# Side-chain replacements in a minibinder against a Priestia DUF1659 protein

The surface that the binder covers on this target, a DUF1659 domain-containing protein from Priestia, has two parts. One is a helix that presents leucine, alanine and serine side chains and ends in a short loop. The other is a strand that offers aromatic side chains and backbone groups available for hydrogen bonding.

Target sequence: MLQTRKLRLVFLEGTNEKGNPIYAFKTYNTKASSTEDQLYKAANSLASLQSLPLERVEQNDVHFIVE

Starting binder, 80 residues: NRLFRDLLNNRKSTRTVSRMSSRDLERLLRRAERRLRRARGSRRLARKITRKIANVRAVLAVLAPGSAEQDERSAAAANQ

Modelled complex:
Amino acid sequence: MLQTRKLRLVFLEGTNEKGNPIYAFKTYNTKASSTEDQLYKAANSLASLQSLPLERVEQNDVHFIVE
Amino acid sequence: NRLFRDLLNNRKSTRTVSRMSSRDLERLLRRAERRLRRARGSRRLARKITRKIANVRAVLAVLAPGSAEQDERSAAAANQ
């Protein structure tokens, strides 16, 4: 049974002195009832509200195994 | 409200948007709705505001009620 669902956006903020990327992470607690399609729409909407490149979108689900 | 104008014009506050809480988004939504009512004389502005409202609503539709968002920043390395 799905208990928690989190949406994590990874934005490219720039590069450091060595040329390696610097990432900004924003994690949202989402409703367990949210569909992947709703999360996809939300991620694209969040990306459209700001100008940093969206590097990737991650979904983290926790399913409880309860006995 | 500088944040609202910046978001409306797609011009910035990229770090600010990445840190917005659900309360910030609700406040932004209410301000955008008020601004839309005042934009009746400009079809282009009204369309811009309507699109931003739709985007904010899509985000709020998935957020857990009453939860605070967490943010994180990698300041020094590619992996954190």
């Amino acid at each position: 049974m799905l208990q928690t669902r989190k949406l994590r956006l990874v934005f490219l903020e720039g590069t450091n002195e060595k040329g390696n990327p610097i990432y900004a992470f924003k994690t949202y607690n989402t409703k367990a009832s949210s569909t992947e399609d709703q999360l996809y729409k939300a991620a694209n909407s969040l990306a459209s509200l700001q100008s940093l490149p969206l590097e990737r979108v991650e979904q983290n689900d926790v399913h409880f195994i309860v006995e | 409200n500088r944040l609202f104008r910046d978001l409306l014009n797609n011009r910035k506050s990229t770090r600010t948007v990445s840190r917005m809480s659900s309360r910030d988004l609700e406040r932004l939504l209410r301000r955008a709705e008020r601004r839309l009512r005042r934009a009746r004389g400009s079809r282009r502005l009204a369309r811009k505001i309507t699109r931003k409202i739709a985007n904010v609503r899509a985000v709020l539709a998935v957020l857990a009620p009453g939860s605070a968002e967490q943010d994180e920043r990698s300041a020094a390395a590619a992996n954190q």

The binder's fourth helix lies against the target helix, with Val62 set among target Thr30, Ser34, Gln38, Leu39 and Ala42. Binder Leu7 and Val17, from the first and second helices, meet target Leu49, while a long C-terminal tail follows the target strand.

All structures and effects described here are predicted, and none is measured. Each mutant is built from and compared with the reference, meaning the best design up to that point.

## Lys12Ala

The predicted effect of Lys12Ala on binding is strongly positive. In this binder loop, lysine only grazes target Ser51, whereas alanine lies lightly against target Leu49, Gln50 and Ser51. Binder Asn55 gains packing on target Leu49, and binder Glu69 loses it on target Tyr28. These changes are modest for so large an effect, but removing a long, charged side chain may let the loop settle closer. The mutant becomes the reference.

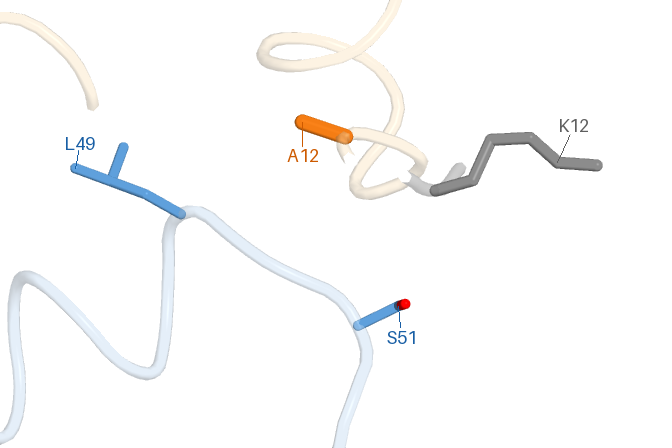
Lys12Ala near target Leu49 and Ser51, with the old side chain gray, the new one orange and target residues blue. These views use one predicted model apiece and draw its polar contacts as dashes; the text follows the consensus of the predictions, so the two can differ.

## Lys52Met

With Lys52Met, modelled binding persists essentially unchanged relative to the reference. Lysine, in the fourth helix, skims target Ser48 and Leu49. Methionine skims only Leu49, and binder Asn55 loses its packing on that leucine. The nonpolar side chain apparently finds little to cover, and Lys52 stays.

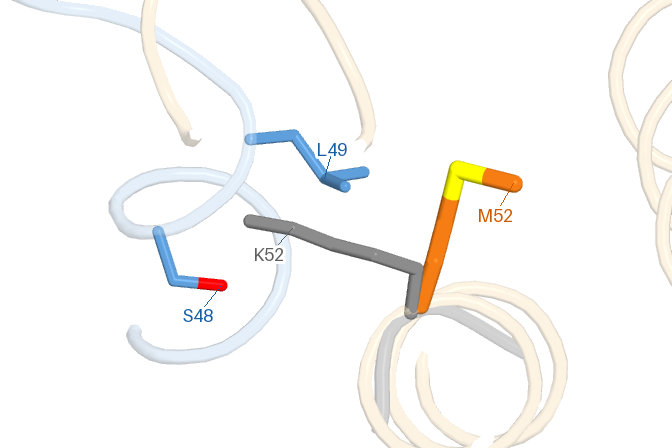
Lys52Met beside target Ser48 and Leu49.

## Glu69Ala

Introducing Glu69Ala is expected to raise binding to the target. The glutamate, in the tail, makes only glancing contact with target Thr27 and Asn29, while alanine rests against target Tyr28. A methyl group plausibly suits this ring better than a carboxylate does. Elsewhere, the backbone of binder Ala12 gains a hydrogen bond to target Ser51, and binder Thr14 and Val56 meet target Lys26 and Leu49, respectively. Ala69 is carried forward.

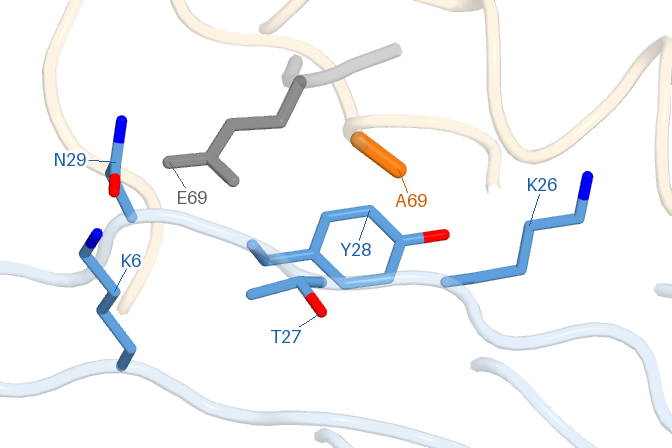
Glu69Ala with target Lys26, Thr27, Tyr28 and Asn29.

## Asn10Gly

In silico, the affinity of the Asn10Gly mutant improves over the reference. Asparagine, in the loop after the first helix, scarcely reaches target Ser48 and Ser51, but glycine forms a main-chain hydrogen bond with Ser51. Binder Ala12 now pairs with the backbone of target Leu49, and binder Lys52 and Asn55 gain hydrogen bonds to the target helix. Some packing on target Leu49 is lost, as is the earlier bond from Ala12 to target Ser51. Glycine permits unusual backbone angles, which probably help the loops align. Gly10 joins the reference.

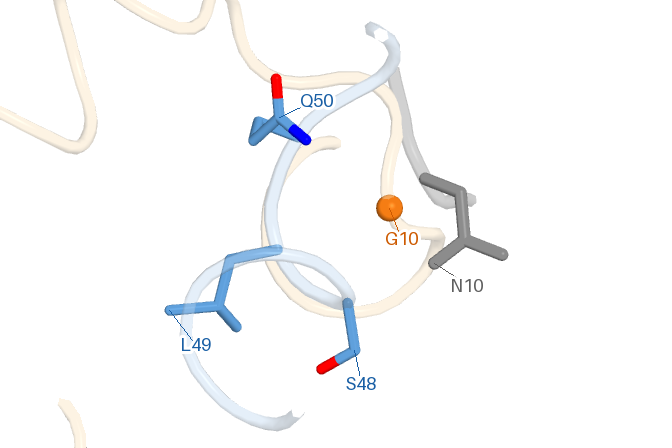
Asn10Gly near target Ser48, Leu49 and Gln50.

## Glu72Pro

The computed effect of Glu72Pro on binding is neutral. Both residues lie against target Phe25, but proline, which has no amide hydrogen, loses the main-chain hydrogen bond to it. That bond seems to contribute little this far along the tail. The replacement is not kept.

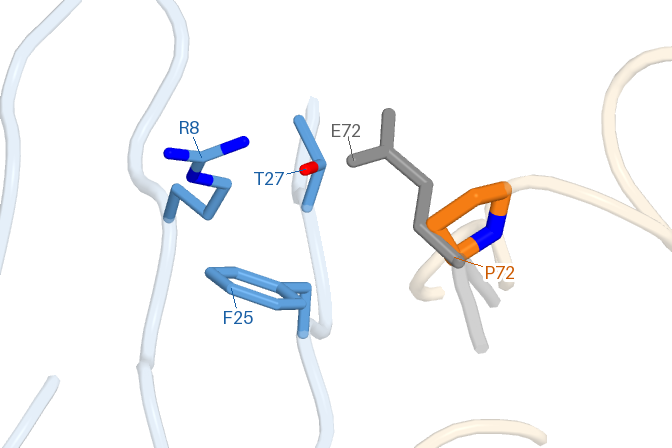
Glu72Pro with target Arg8, Phe25 and Thr27.

## Arg15His

For Arg15His, predicted binding stays level with the reference. The arginine, in the second helix, has no lasting contact with the target, and histidine merely brushes target Lys26. The position appears peripheral, and Arg15 remains.

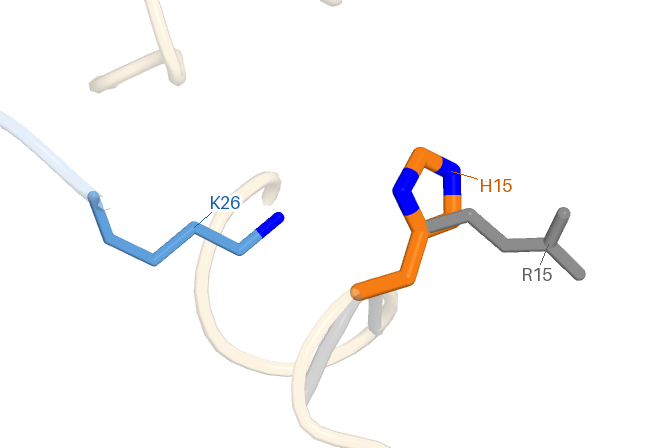
Arg15His near target Lys26.

## Leu60Pro

Introducing Leu60Pro is predicted to lower binding sharply. Either residue has only marginal contact with target Lys31, so the cause is probably indirect. Proline interrupts helical hydrogen bonding, and here it falls within the fourth helix. Consistent with a distortion, binder Asn55 loses its packing on target Ser45 and its hydrogen bond to target Ser48, while binder Val62 exchanges target Ser34 for Thr30. Leu60 is retained.

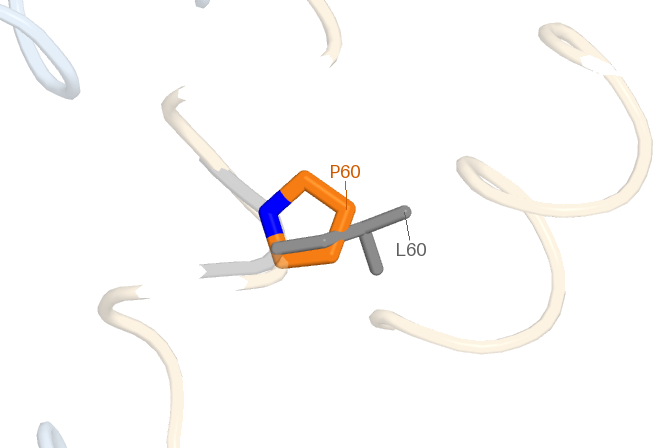
Leu60Pro, with no target residue close enough to be drawn.

## Val62Leu and Ala69Asp

The computed affinity of the mutant carrying Val62Leu and Ala69Asp declines steeply relative to the reference. At the end of the fourth helix, valine fits among target Ser34, Gln38, Leu39 and Ala42. Leucine keeps the main-chain bond to target Lys31 but packs only against Gln38, suggesting that it is too long for the site. In the tail, aspartate gives up alanine's contacts with target Lys26 and Tyr28.

Other binder leucines gain contacts with the target helix, while binder Ala12 and Asn55 lose hydrogen bonds. The decline cannot be assigned to either replacement alone, and neither is kept.

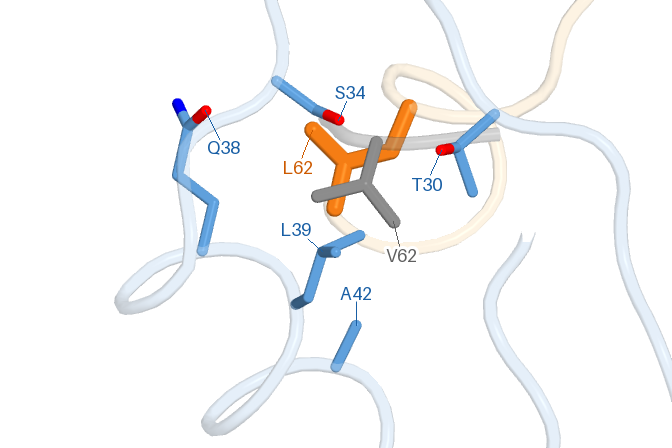
Val62Leu among target Thr30, Ser34, Gln38, Leu39 and Ala42.

## Ala61Asn

The effect of Ala61Asn on modelled binding is neutral. Alanine, in the fourth helix, lies loosely beside target Lys31, Ser34 and Gln38. With asparagine, a backbone hydrogen bond to Lys31 appears, but the starting design makes such a bond with alanine, so the larger side chain seems unnecessary. Ala61 stays.

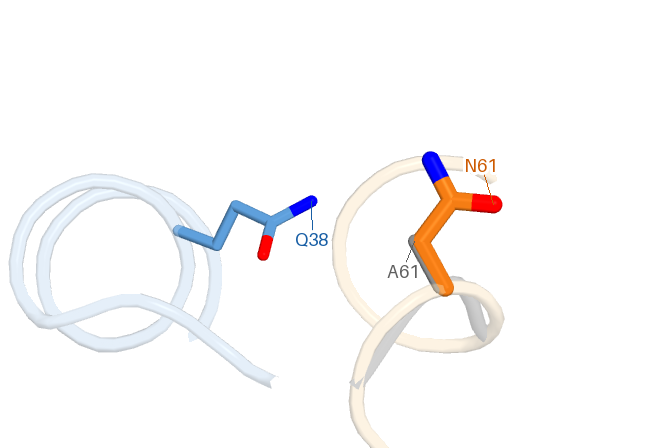
Ala61Asn beside target Gln38.

## Lys52Leu and Val59Ile

With Lys52Leu and Val59Ile together, predicted binding improves relative to the reference. Both lie in the fourth helix. Leucine gives up lysine's hydrogen bonding to target Ser48 and only grazes target Leu49. Isoleucine keeps valine's packing on target Ser45 and Leu46, though not on Ala42. Binder Leu7 regains target Leu49, and binder Val62 gains target Thr30.

A more hydrophobic helix face may seat better on the target's leucines. The neutral Lys52Met result hints that isoleucine matters, but no mutant isolates either replacement. Both enter the reference.

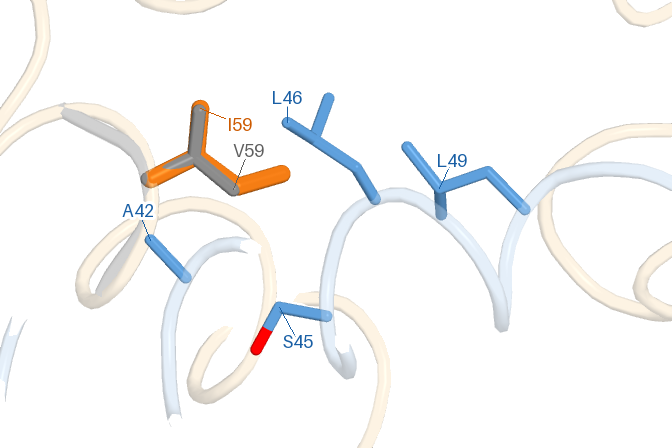
Val59Ile with target Ala42, Ser45, Leu46 and Leu49.

## Gln70Glu

Introducing Gln70Glu is expected to leave binding intact. This tail position pairs with the backbone of target Thr27 in both designs, and glutamate adds a hydrogen bond to target Asn29. Competition from water may cancel the value of that bond. Gln70 is retained.

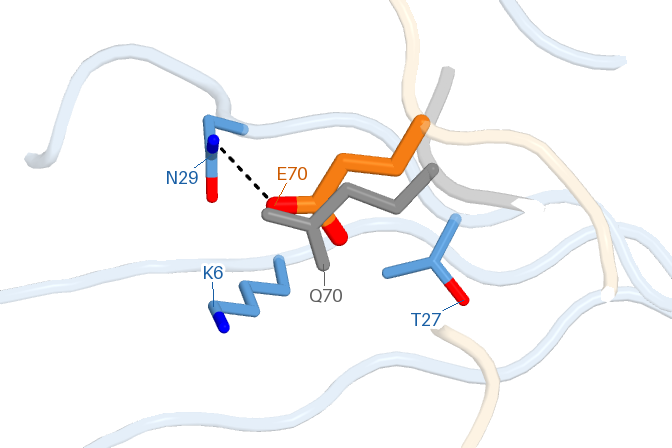
Gln70Glu near target Lys6, Thr27 and Asn29.

## Ala76Ile

In silico, the affinity of the Ala76Ile mutant is on par with the reference. Alanine, far along the tail, makes no stable contact, and isoleucine only just reaches target Pro21 and Ile22. Presumably too little surface is buried to matter, and the replacement is set aside.

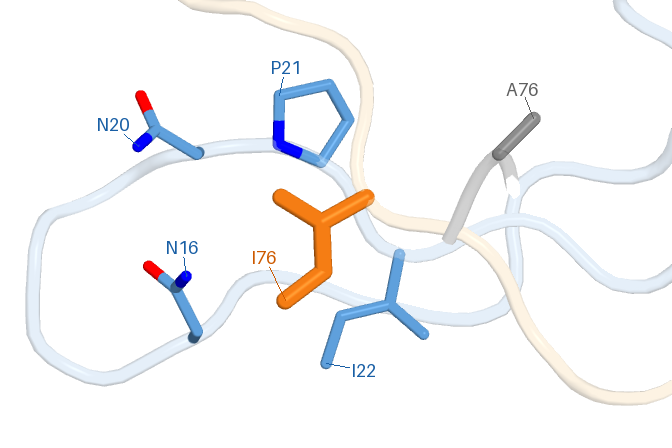
Ala76Ile near target Asn16, Asn20, Pro21 and Ile22, with the old binder laid onto the new pose.

## Leu63Phe

The predicted effect of Leu63Phe on binding is neutral. Just beyond the fourth helix, leucine rests on target Tyr28. Phenylalanine keeps this contact and extends to target Leu46, while binder Arg73 forms a salt bridge with target Glu13. The site seems to accept either hydrophobic residue, but the added contacts bring no clear gain. Leu63 stays.

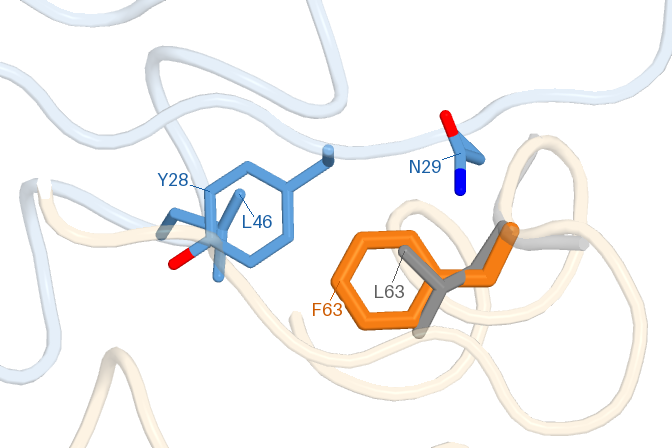
Leu63Phe with target Tyr28, Asn29 and Leu46.

## Ser67Leu

After Ser67Leu, computed binding remains much as in the reference. Serine, in the tail, lightly touches target Asn29, and leucine finds no consistent partner. Little appears to be at stake here, and Ser67 is kept.

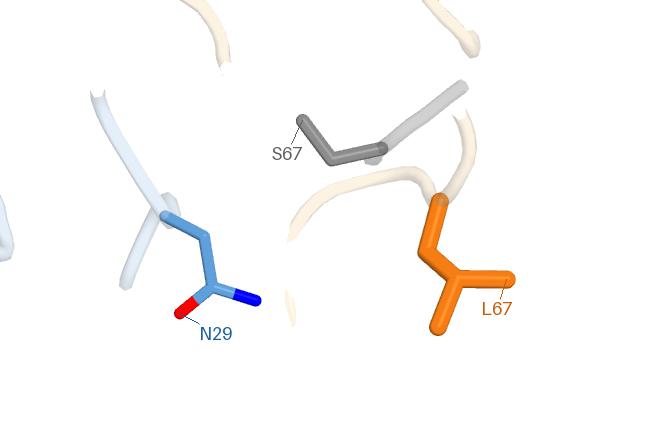
Ser67Leu near target Asn29.

## Leu7Asp

Introducing Leu7Asp is expected to lower binding greatly. Leucine, in the first helix, covers target Leu49, whereas aspartate holds no contact with the target. Binder Ala12 also loses its main-chain bond to target Leu49, and binder Thr14 its packing on target Phe11 and Lys26. A charge in this hydrophobic cluster probably unsettles the whole region, and a new salt bridge from binder Arg73 to target Glu13 does not compensate. Leu7 remains.

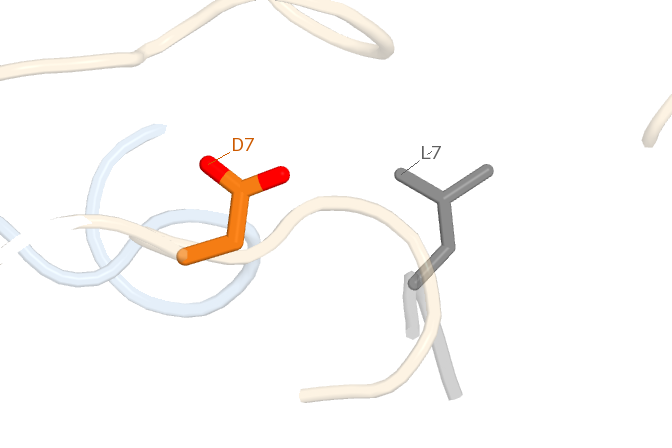
Leu7Asp, with the old binder laid onto the new pose and no target residue close enough to be drawn.

## Glu72Trp

The modelled affinity of the Glu72Trp mutant is comparable to that of the reference. In the current reference, this tail glutamate forms a salt bridge with target Arg8, hydrogen-bonds to target Thr27 and lies against target Phe25. Tryptophan preserves only the Phe25 contact. As with proline, the polar interactions appear dispensable. Glu72 stays.

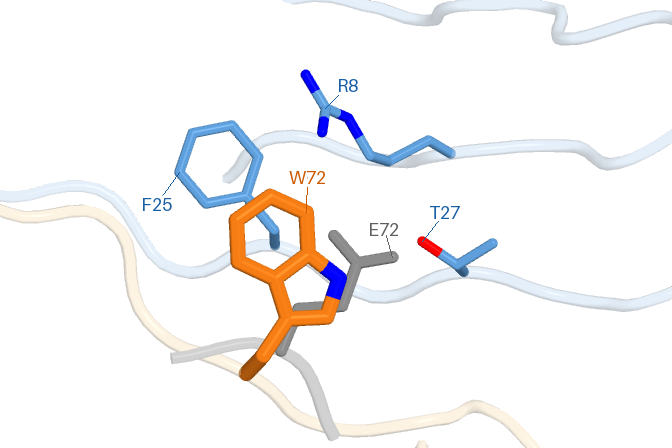
Glu72Trp with target Arg8, Phe25 and Thr27.

## Asn79Ser

The computed effect of Asn79Ser on binding is neutral. The position is next to the binder's C-terminus, and neither residue engages the target in a sustained way. The reference is unchanged.

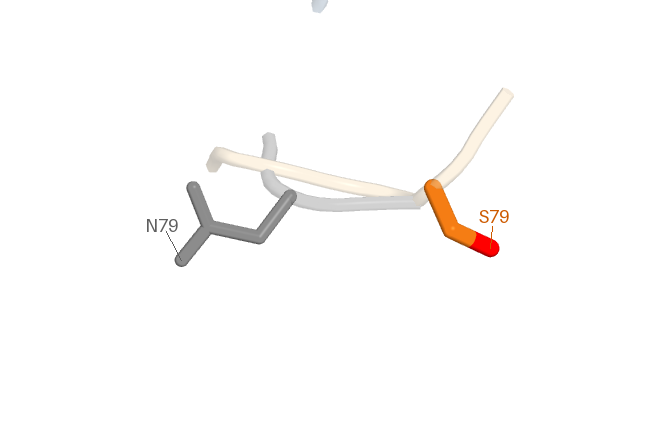
Asn79Ser, with the old binder laid onto the new pose and no target residue near enough to be drawn.

## Asn79His

With Asn79His, predicted binding persists at the reference level. Histidine, like the asparagine it replaces, finds no steady partner, which suggests that the tip of the tail lies outside the interface. Asn79 is retained.

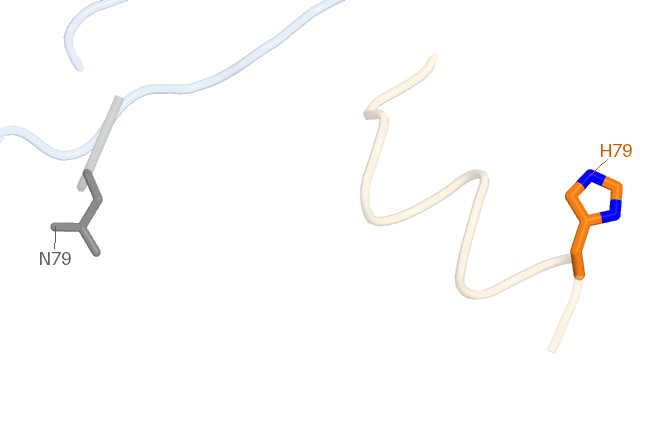
Asn79His, with the old binder superposed on the new pose and no target residue within drawing range.

## Ala64Leu and Ala69Arg

Introducing Ala64Leu and Ala69Arg together is predicted to leave binding about the same. Early in the tail, leucine keeps alanine's main-chain bond to target Asn29 and its packing on Asn29 and Thr30, and also reaches target Lys31. Binder Ala61 gains a backbone hydrogen bond to that lysine. Arginine loses alanine's contact with target Tyr28 and only skims target Thr27. A gain may offset a loss, or both may be minor. Neither replacement is kept.

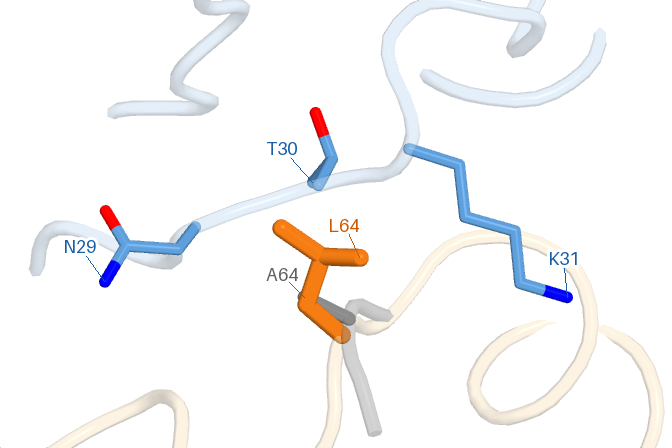
Ala64Leu beside target Asn29, Thr30 and Lys31.

## What the target wants from a binder

The best design carries Asn10Gly, Lys12Ala, Lys52Leu, Val59Ile and Glu69Ala. Its predicted binding is far better than that of the start, and its interface is modelled with confidence.

Final binder: NRLFRDLLNGRASTRTVSRMSSRDLERLLRRAERRLRRARGSRRLARKITRLIANVRAILAVLAPGSAAQDERSAAAANQ

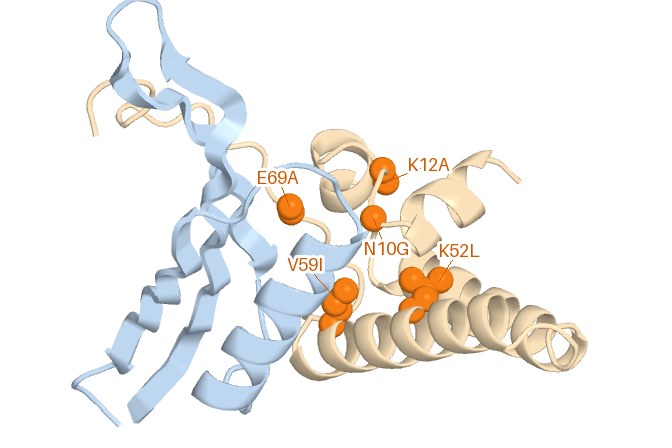
The final complex, with the target pale blue, the binder pale orange and the side chains that differ from the start as orange spheres.

Around target Leu49 to Ser51, the predictions favor a binder loop of small residues, Gly10 and Ala12, that allows backbone to pair with backbone. Hydrophobic Leu7 and Val17 cover target Leu49 alongside it. Against the target helix, they favor an unbroken binder helix, with Asn55 hydrogen-bonding to target Ser45 and Ser48, the nonpolar pair Leu52 and Ile59, and a compact valine at position 62.

Along the target strand, binder Ala64 and Gln70 supply main-chain hydrogen bonds that survive side-chain changes. Target Tyr28 accepts leucine or phenylalanine at binder position 63, and alanine is preferred to glutamate at position 69. The replacements tried farther along the tail make little difference.

The predictions disfavor aspartate at binder position 7, proline within the fourth helix, and the combination of Leu62 with Asp69. Extra contacts at the edge of the interface bring no clear benefit, and a close fit around the target helix and its adjoining loop appears to matter most.